Researcher: The target is a bacterial hemerythrin HHE cation binding domain-containing protein: MTPGPRGRGGHGLDPERRARHRHDQSVFHRLLERHDAIQRQREVLDNGIRTLTTSADPEVVALLHDHVPAMHQRLEEGFALRRWDPLYVEIFAHRQQLRMAIELLEDGVRVEETSDDLWVVRLIQAHGTAVDAFVAHGHEAAGQPSPMPGEGKD

The starting nanobody is: EVQLVESGGGLVKPGGSLRLSCAASGRGFSLDFLAWFRQAPGKEREFVSAILNNGDTFYADSVKGRFTISRDNAKNSLYLQMNSLRAEDTAVYYCAAGLYADHLDDEEEWDYWGQGTLVTVSS

A model of the two together, with the target as the first chain:
Amino acid sequence: MTPGPRGRGGHGLDPERRARHRHDQSVFHRLLERHDAIQRQREVLDNGIRTLTTSADPEVVALLHDHVPAMHQRLEEGFALRRWDPLYVEIFAHRQQLRMAIELLEDGVRVEETSDDLWVVRLIQAHGTAVDAFVAHGHEAAGQPSPMPGEGKD
Amino acid sequence: EVQLVESGGGLVKPGGSLRLSCAASGRGFSLDFLAWFRQAPGKEREFVSAILNNGDTFYADSVKGRFTISRDNAKNSLYLQMNSLRAEDTAVYYCAAGLYADHLDDEEEWDYWGQGTLVTVSS
């Protein structure tokens, strides 16, 4: 989507994409509400990250199984979200240089995000830190802009 | 869950100032994104300004430099300071809240709305 100087009516999405967006947002909000039930491990790689996100609550696992593939699909399509968050804006701008591999597990999801581009690697690693904050603090963290590379150093 | 009530509207001369308030009842909105929208007679409702739960602010181009949004979470209140008012600012102003919106200027992404307060800018 290209930003325009002024959108007519404020409705940039067709009805089907709007319904997808509302569903994806609802799933994300439900995960944030239950952030205390999520366990997450993140390994920093030279070219990206590898994460394991799990829960003992089968309802949370179902939400993860919906959420993570949906975010991958949105990235593949360029169907951006968190357009007020500069990290997400930059990630979507470089989406063609990001590779994501997803493995659904009985109790969670394993993800590997990688790139051959040094800047995109830094974006991926910053994204991993932002998601750690979402798991740790729920809506409090998710309602804030995410630190760009170099702003929220480990 | 959240009920919003705007106040502070009225009649003001061009070049004048007004301060709008929006009070919340029910649950507090310290985690919510907050916004002002407005609707002029015969026109679509349009985005004015938003403030995130961390205090970051956003403005429509037509009001930048003249309007200032702020929030006071302790009082569950949202404010809009409107300076250098023009006839084109005449509208019903609405307060809106939601956990967050991905597209701040899309009225469909906001969960709760006030009833509005009328601002008339006229000689």

Where do they meet?

Modeller: Numbering each chain sequentially, the binder's CDR loops surround target Trp84 and reach helices bearing Arg18, His21, His29 and His139. Every structure and binding change in this ranked series is computed rather than observed.

Researcher: Binder Phe33 in CDR1 rests on target Trp84 and Gly143. In CDR3, Leu99 meets target His139, and Tyr100 meets Phe28, His29 and Leu32. Is binding enhanced by F33D+L99N+Y100F?

Modeller: No, predicted binding is diminished, and no reliable pose emerges. Putting polar groups at two hydrophobic contacts may be responsible, though no substitution is isolated.

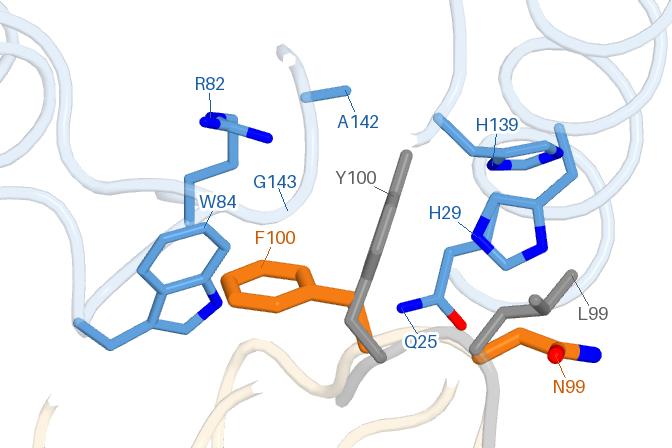
Y100F and L99N overlaid on the earlier pose, with old side chains gray, new ones orange and target residues, including His29, Trp84 and His139, blue. Here and below, any dashes link polar atoms that lie close in one sampled model; the text goes by what most predictions agree on, which may be fewer bonds.

Researcher: CDR2's Asn53 grazes target Gly143 and Gln144. In CDR3, Leu104 lies against target Trp84, and Glu107 has no steady partner. Which direction does affinity move with N53D+L104M+E107D?

Modeller: Downward, in the prediction. The mutant's placement is uncertain, so contacts cannot explain why.

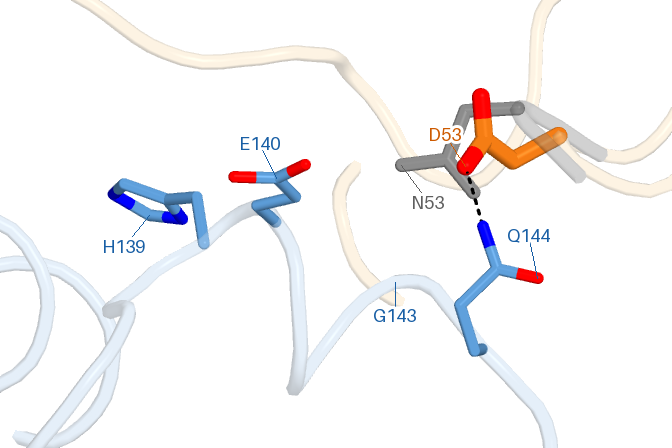
N53D beside target Gly143 and Gln144.

Researcher: CDR3's His103 touches target Arg83. Is H103Y worth pursuing?

Modeller: Yes, it is predicted to bind better and becomes the template for subsequent mutants. Tyr103 keeps target Arg83 and adds Gly9, Leu13 and His21, so the larger ring probably fills more space. The binder shifts, its Tyr100 gaining hydrogen bonds to target His139 while its Ala101 loses a backbone bond to Trp84.

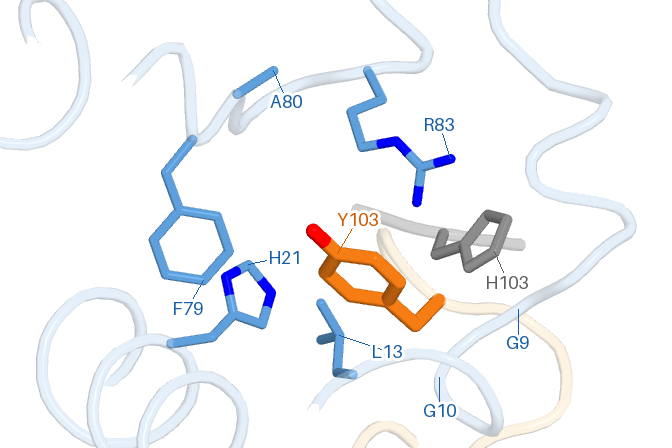
H103Y among target Gly9, Leu13, His21 and Arg83.

Researcher: CDR3's Ala101 now only brushes target Trp84. Does A101D bind less well than the template?

Modeller: Yes, less well by prediction, with no dependable pose. A carboxylate may be hard to accommodate so near the indole ring.

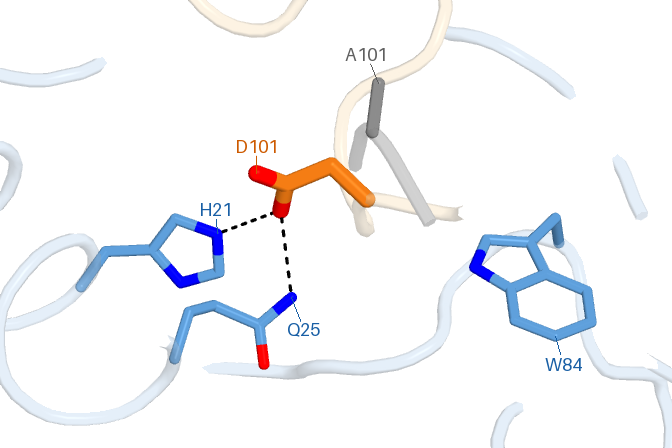
A101D near target His21, Gln25 and Trp84.

Researcher: CDR2's Phe58 currently leans on target Pro5. Does F58K undermine the template?

Modeller: No, predicted binding keeps pace, though the template stays. Lys58 finds no lasting partner, suggesting that the proline contact contributes little.

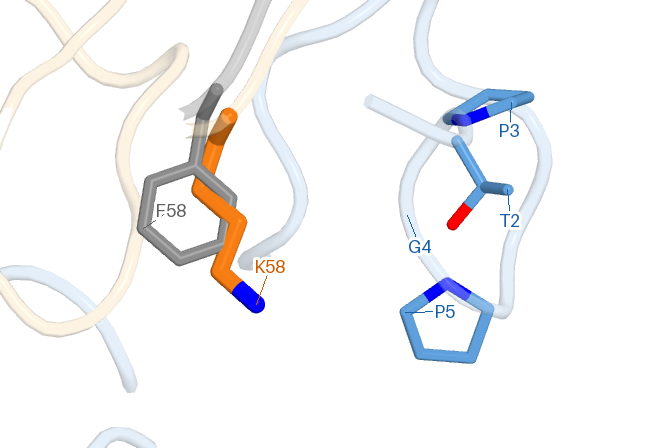
F58K beside target Thr2 through Pro5.

Researcher: Binder Tyr100 hydrogen-bonds to target Gln25 and His139 and touches His29, Trp84, Ala142 and Gly143. Binder Tyr103 retains its new contacts. If I introduce Y100S+Y103N, does binding go down?

Modeller: Yes, it is expected to drop. The pose is unresolved, but small polar side chains plausibly cannot replace the packing of both rings.

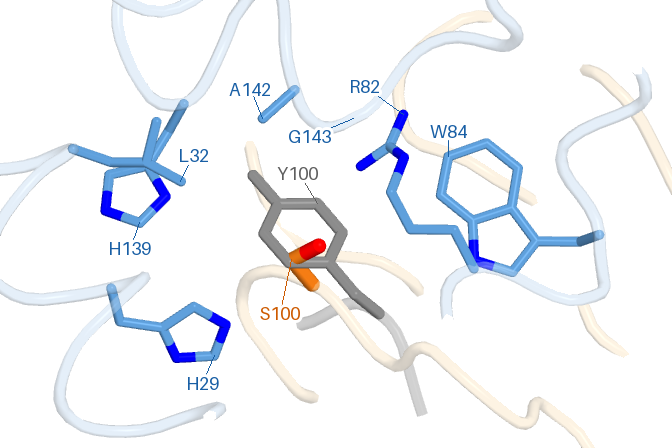
Y100S among target His29, Trp84 and His139.

Researcher: Binder Phe33 contacts target Trp84, and CDR2's Asn54 contacts target Pro145. Is binding enhanced by F33Y+N54G?

Modeller: Yes, greatly enhanced in the prediction, making this the template. Tyr33 covers target Trp84 and Gly143 and hydrogen-bonds to the Ala142 backbone, while Gly54 skims Gly143. The pose shifts, letting binder Asn53 bond to the target's His139 backbone. The added hydroxyl, a more flexible loop, or both could be responsible.

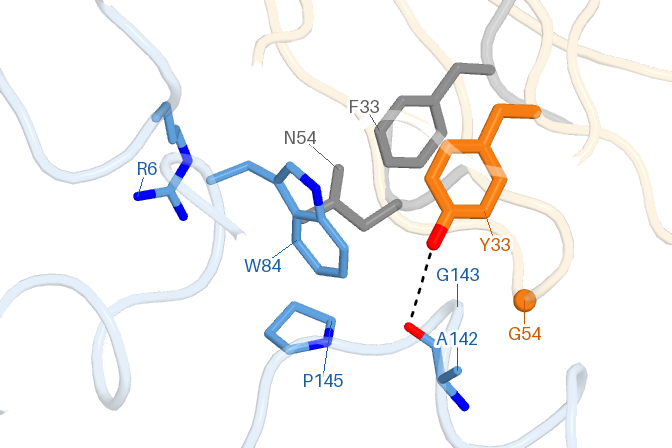
F33Y+N54G near target Trp84, Ala142, Gly143 and Pro145.

Researcher: Binder Gly54 has only that glancing contact. Tyr100 now touches target Phe28 and bonds to Arg82, while Tyr103 bonds to target Arg74 and the Ala80 backbone amid broad packing. Which way does affinity move with G54A+Y100H+Y103Q?

Modeller: Computed affinity stays about level, so the template is kept. In a shifted pose, Ala54 meets target Gln144, His100 hydrogen-bonds to target His29, and Gln103 retains only target Arg83. Gains may offset losses.

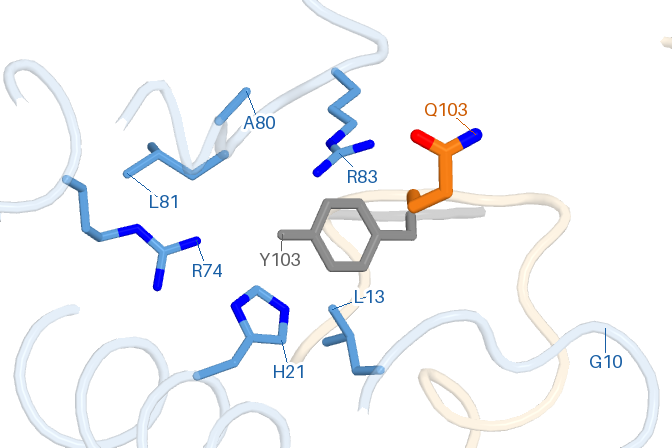
Y103Q near target Arg74, Ala80 and Arg83.

Researcher: CDR3's Glu109 hydrogen-bonds to target His21 and Gln25. Is E109Q worth pursuing?

Modeller: No, it is predicted to bind far worse and cannot be placed reliably. Glutamine is similar in size but neutral, so negative charge probably matters beside this arginine-rich helix.

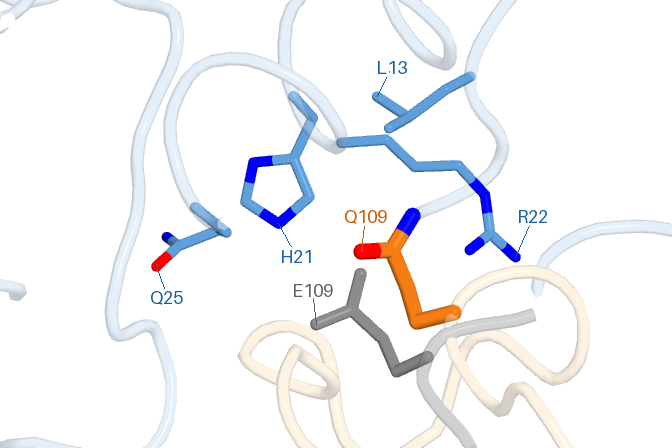
E109Q beside target His21, Arg22 and Gln25.

Researcher: Binder Tyr33 and Asn53 bond to the target backbone at Ala142 and His139, respectively. CDR3's Glu108 forms a salt bridge with target Arg18 and a backbone hydrogen bond to Arg22. Does Y33F+N53G+E108Y bind less well?

Modeller: No, modelled binding improves, and this becomes the template. Phe33 keeps target Trp84 and Gly143, Gly53 grazes Gly143, and Tyr108 lies against Arg18. Binder Gly54 gains a backbone-to-backbone bond with target Gly143, so adjacent glycines may help CDR2 settle. The hydroxyl at 33 appears dispensable here.

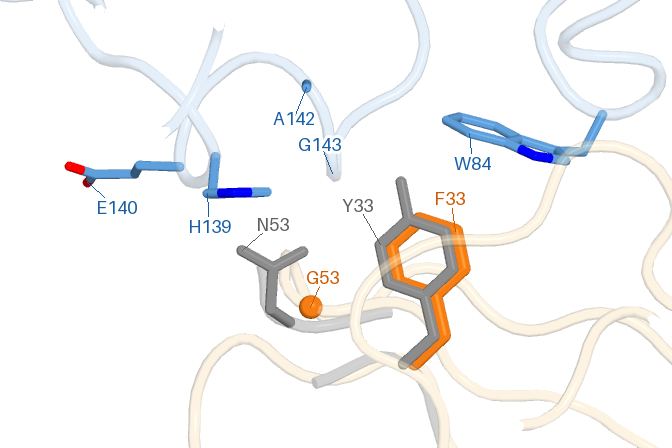
Y33F and N53G near target Trp84, His139, Ala142 and Gly143.

Researcher: Binder Gly54 and Tyr108 hold those contacts, while CDR3's Gly98 has no stable partner. Does G54L+G98V+Y108E undermine the template?

Modeller: No, it is predicted to build on it, and takes over as template. Leu54 trades the backbone bond for packing against target Glu140 and Gln144. Binder Glu108 and Glu109 both form salt bridges with target Arg18, and binder Leu31 reaches His139. Packing and charge pairing may both help. Val98 still lacks a partner, so any contribution is probably indirect.

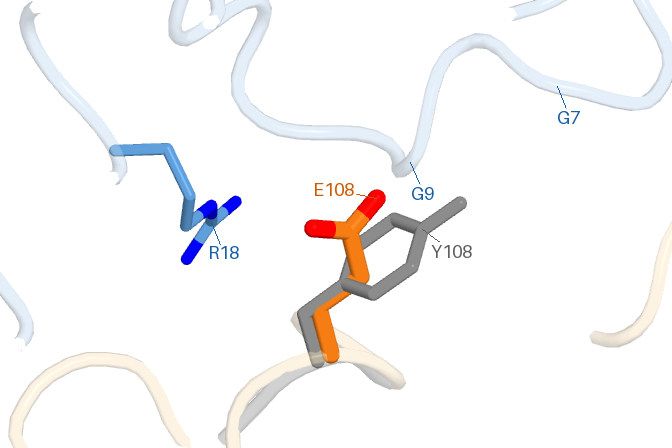
Y108E near target Gly7, Gly9 and Arg18.

Researcher: Binder Phe33 sits on target Trp84 and Gly143, and CDR3's Asp105 hydrogen-bonds to target His11. If I introduce F33I+D105T, does binding go down?

Modeller: Yes, predicted binding drops. The pose moves, Ile33 makes no steady contact, and Thr105 touches target Pro5 instead. Binder Asp106 also loses its salt bridge to target Arg18. Losing either the flat ring or the carboxylate could explain it.

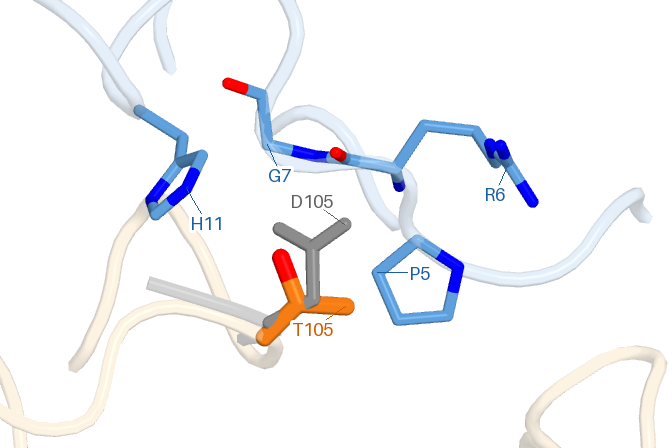
D105T near target Pro5 and His11.

Researcher: Binder Tyr103 still bonds to target Arg74 and Ala80, and Glu109 engages target Arg18, His21 and Gln25. Is binding enhanced by Y103Q+E109Y?

Modeller: No, it is sharply diminished in the prediction. With the binder repositioned, Gln103 bonds to target Arg83, and Tyr109 merely rests against His21. I suspect the lost glutamate, since E109Q alone fares badly whereas Y103Q is tolerated in another combination.

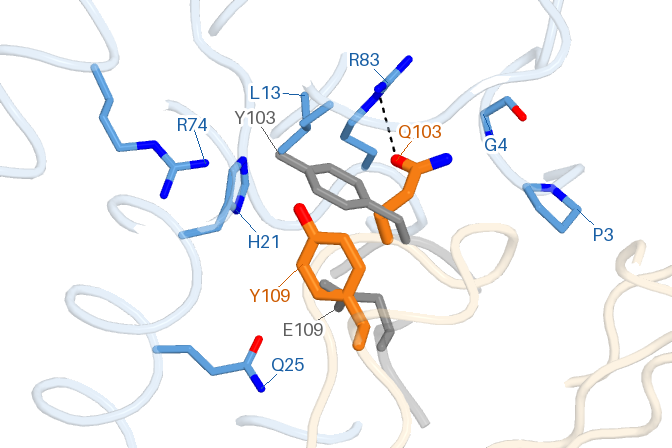
Y103Q+E109Y near target His21, Gln25, Arg74 and Arg83.

Researcher: Binder Phe58 now contacts target Trp84, Leu99 contacts His139, and Glu108 pairs with Arg18. Where does affinity go with F58M+L99E+E108W?

Modeller: Steeply downward, by prediction, without a trustworthy pose. Position 108 accepts tyrosine in an improved mutant, so its lost charge seems an incomplete explanation. Tryptophan's bulk, a charge at 99 or the missing ring at 58 may contribute.

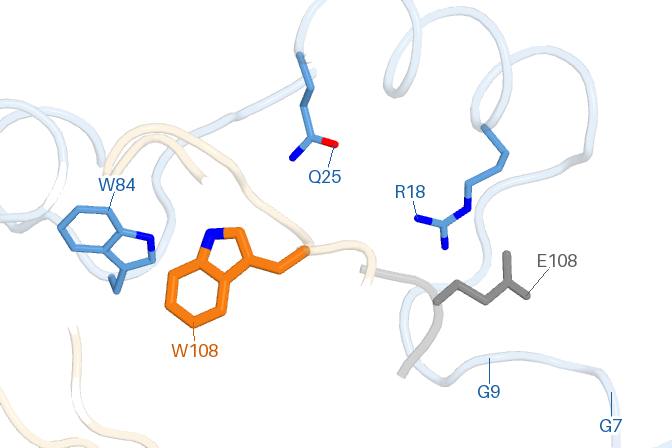
E108W overlaid on the earlier pose, with target Arg18, Gln25 and Trp84.

Researcher: CDR3's Asp102 hydrogen-bonds to target Gln25 and the backbones of Arg82 and Arg83. Binder Asp106 and Glu109 both pair with target Arg18. Is D102Q+D106W+E109S worth pursuing?

Modeller: No, it is expected to bind far worse, and its pose is uncertain. Removing three carboxylates probably dismantles the polar network facing this basic surface.

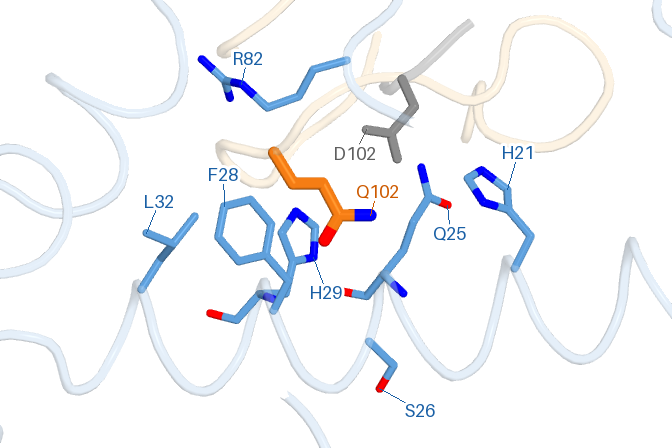
D102Q overlaid on the earlier pose, with target His21, Gln25 and Arg82.

Researcher: Which design ranks highest overall?

Modeller: The one carrying N53G+N54L+G98V+H103Y relative to the start. It has a confidently modelled interface and far better predicted binding: EVQLVESGGGLVKPGGSLRLSCAASGRGFSLDFLAWFRQAPGKEREFVSAILGLGDTFYADSVKGRFTISRDNAKNSLYLQMNSLRAEDTAVYYCAAVLYADYLDDEEEWDYWGQGTLVTVSS

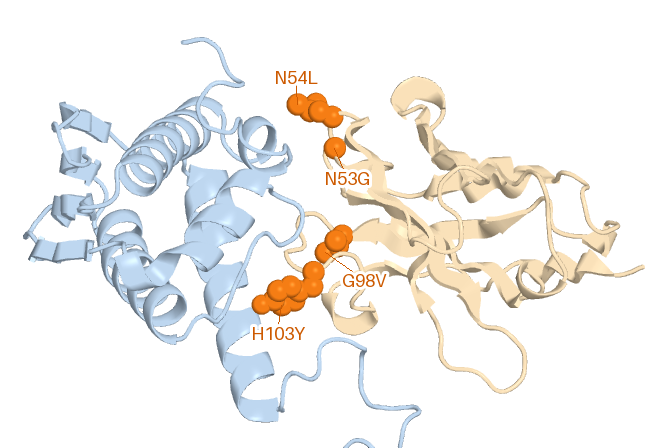
The final complex, with the target pale blue, the binder pale orange and side chains differing from the start as orange spheres.

Researcher: What does this target want from a binder?

Modeller: The predictions favor an acidic CDR3, with Glu109 most clearly supported. It joins Asp106 and Glu108 at target Arg18, while binder Asp102 holds the target's Arg82 and Arg83 backbone and Asp105 meets His11. They also favor tyrosine over histidine at binder 103, and hydrophobic cover for target Trp84 from an aromatic at 33, alongside Leu52, Phe58, Tyr100 and Leu104. Binder Gly53, Leu54 and Leu99 appear to suit the target stretch from His139 to Gln144, though that evidence comes from combined substitutions.

They disfavor neutralizing binder Glu109 or putting aspartate at 101 and, less certainly, placing charges at 33 or 99 or exchanging both Tyr100 and Tyr103 for small polar residues.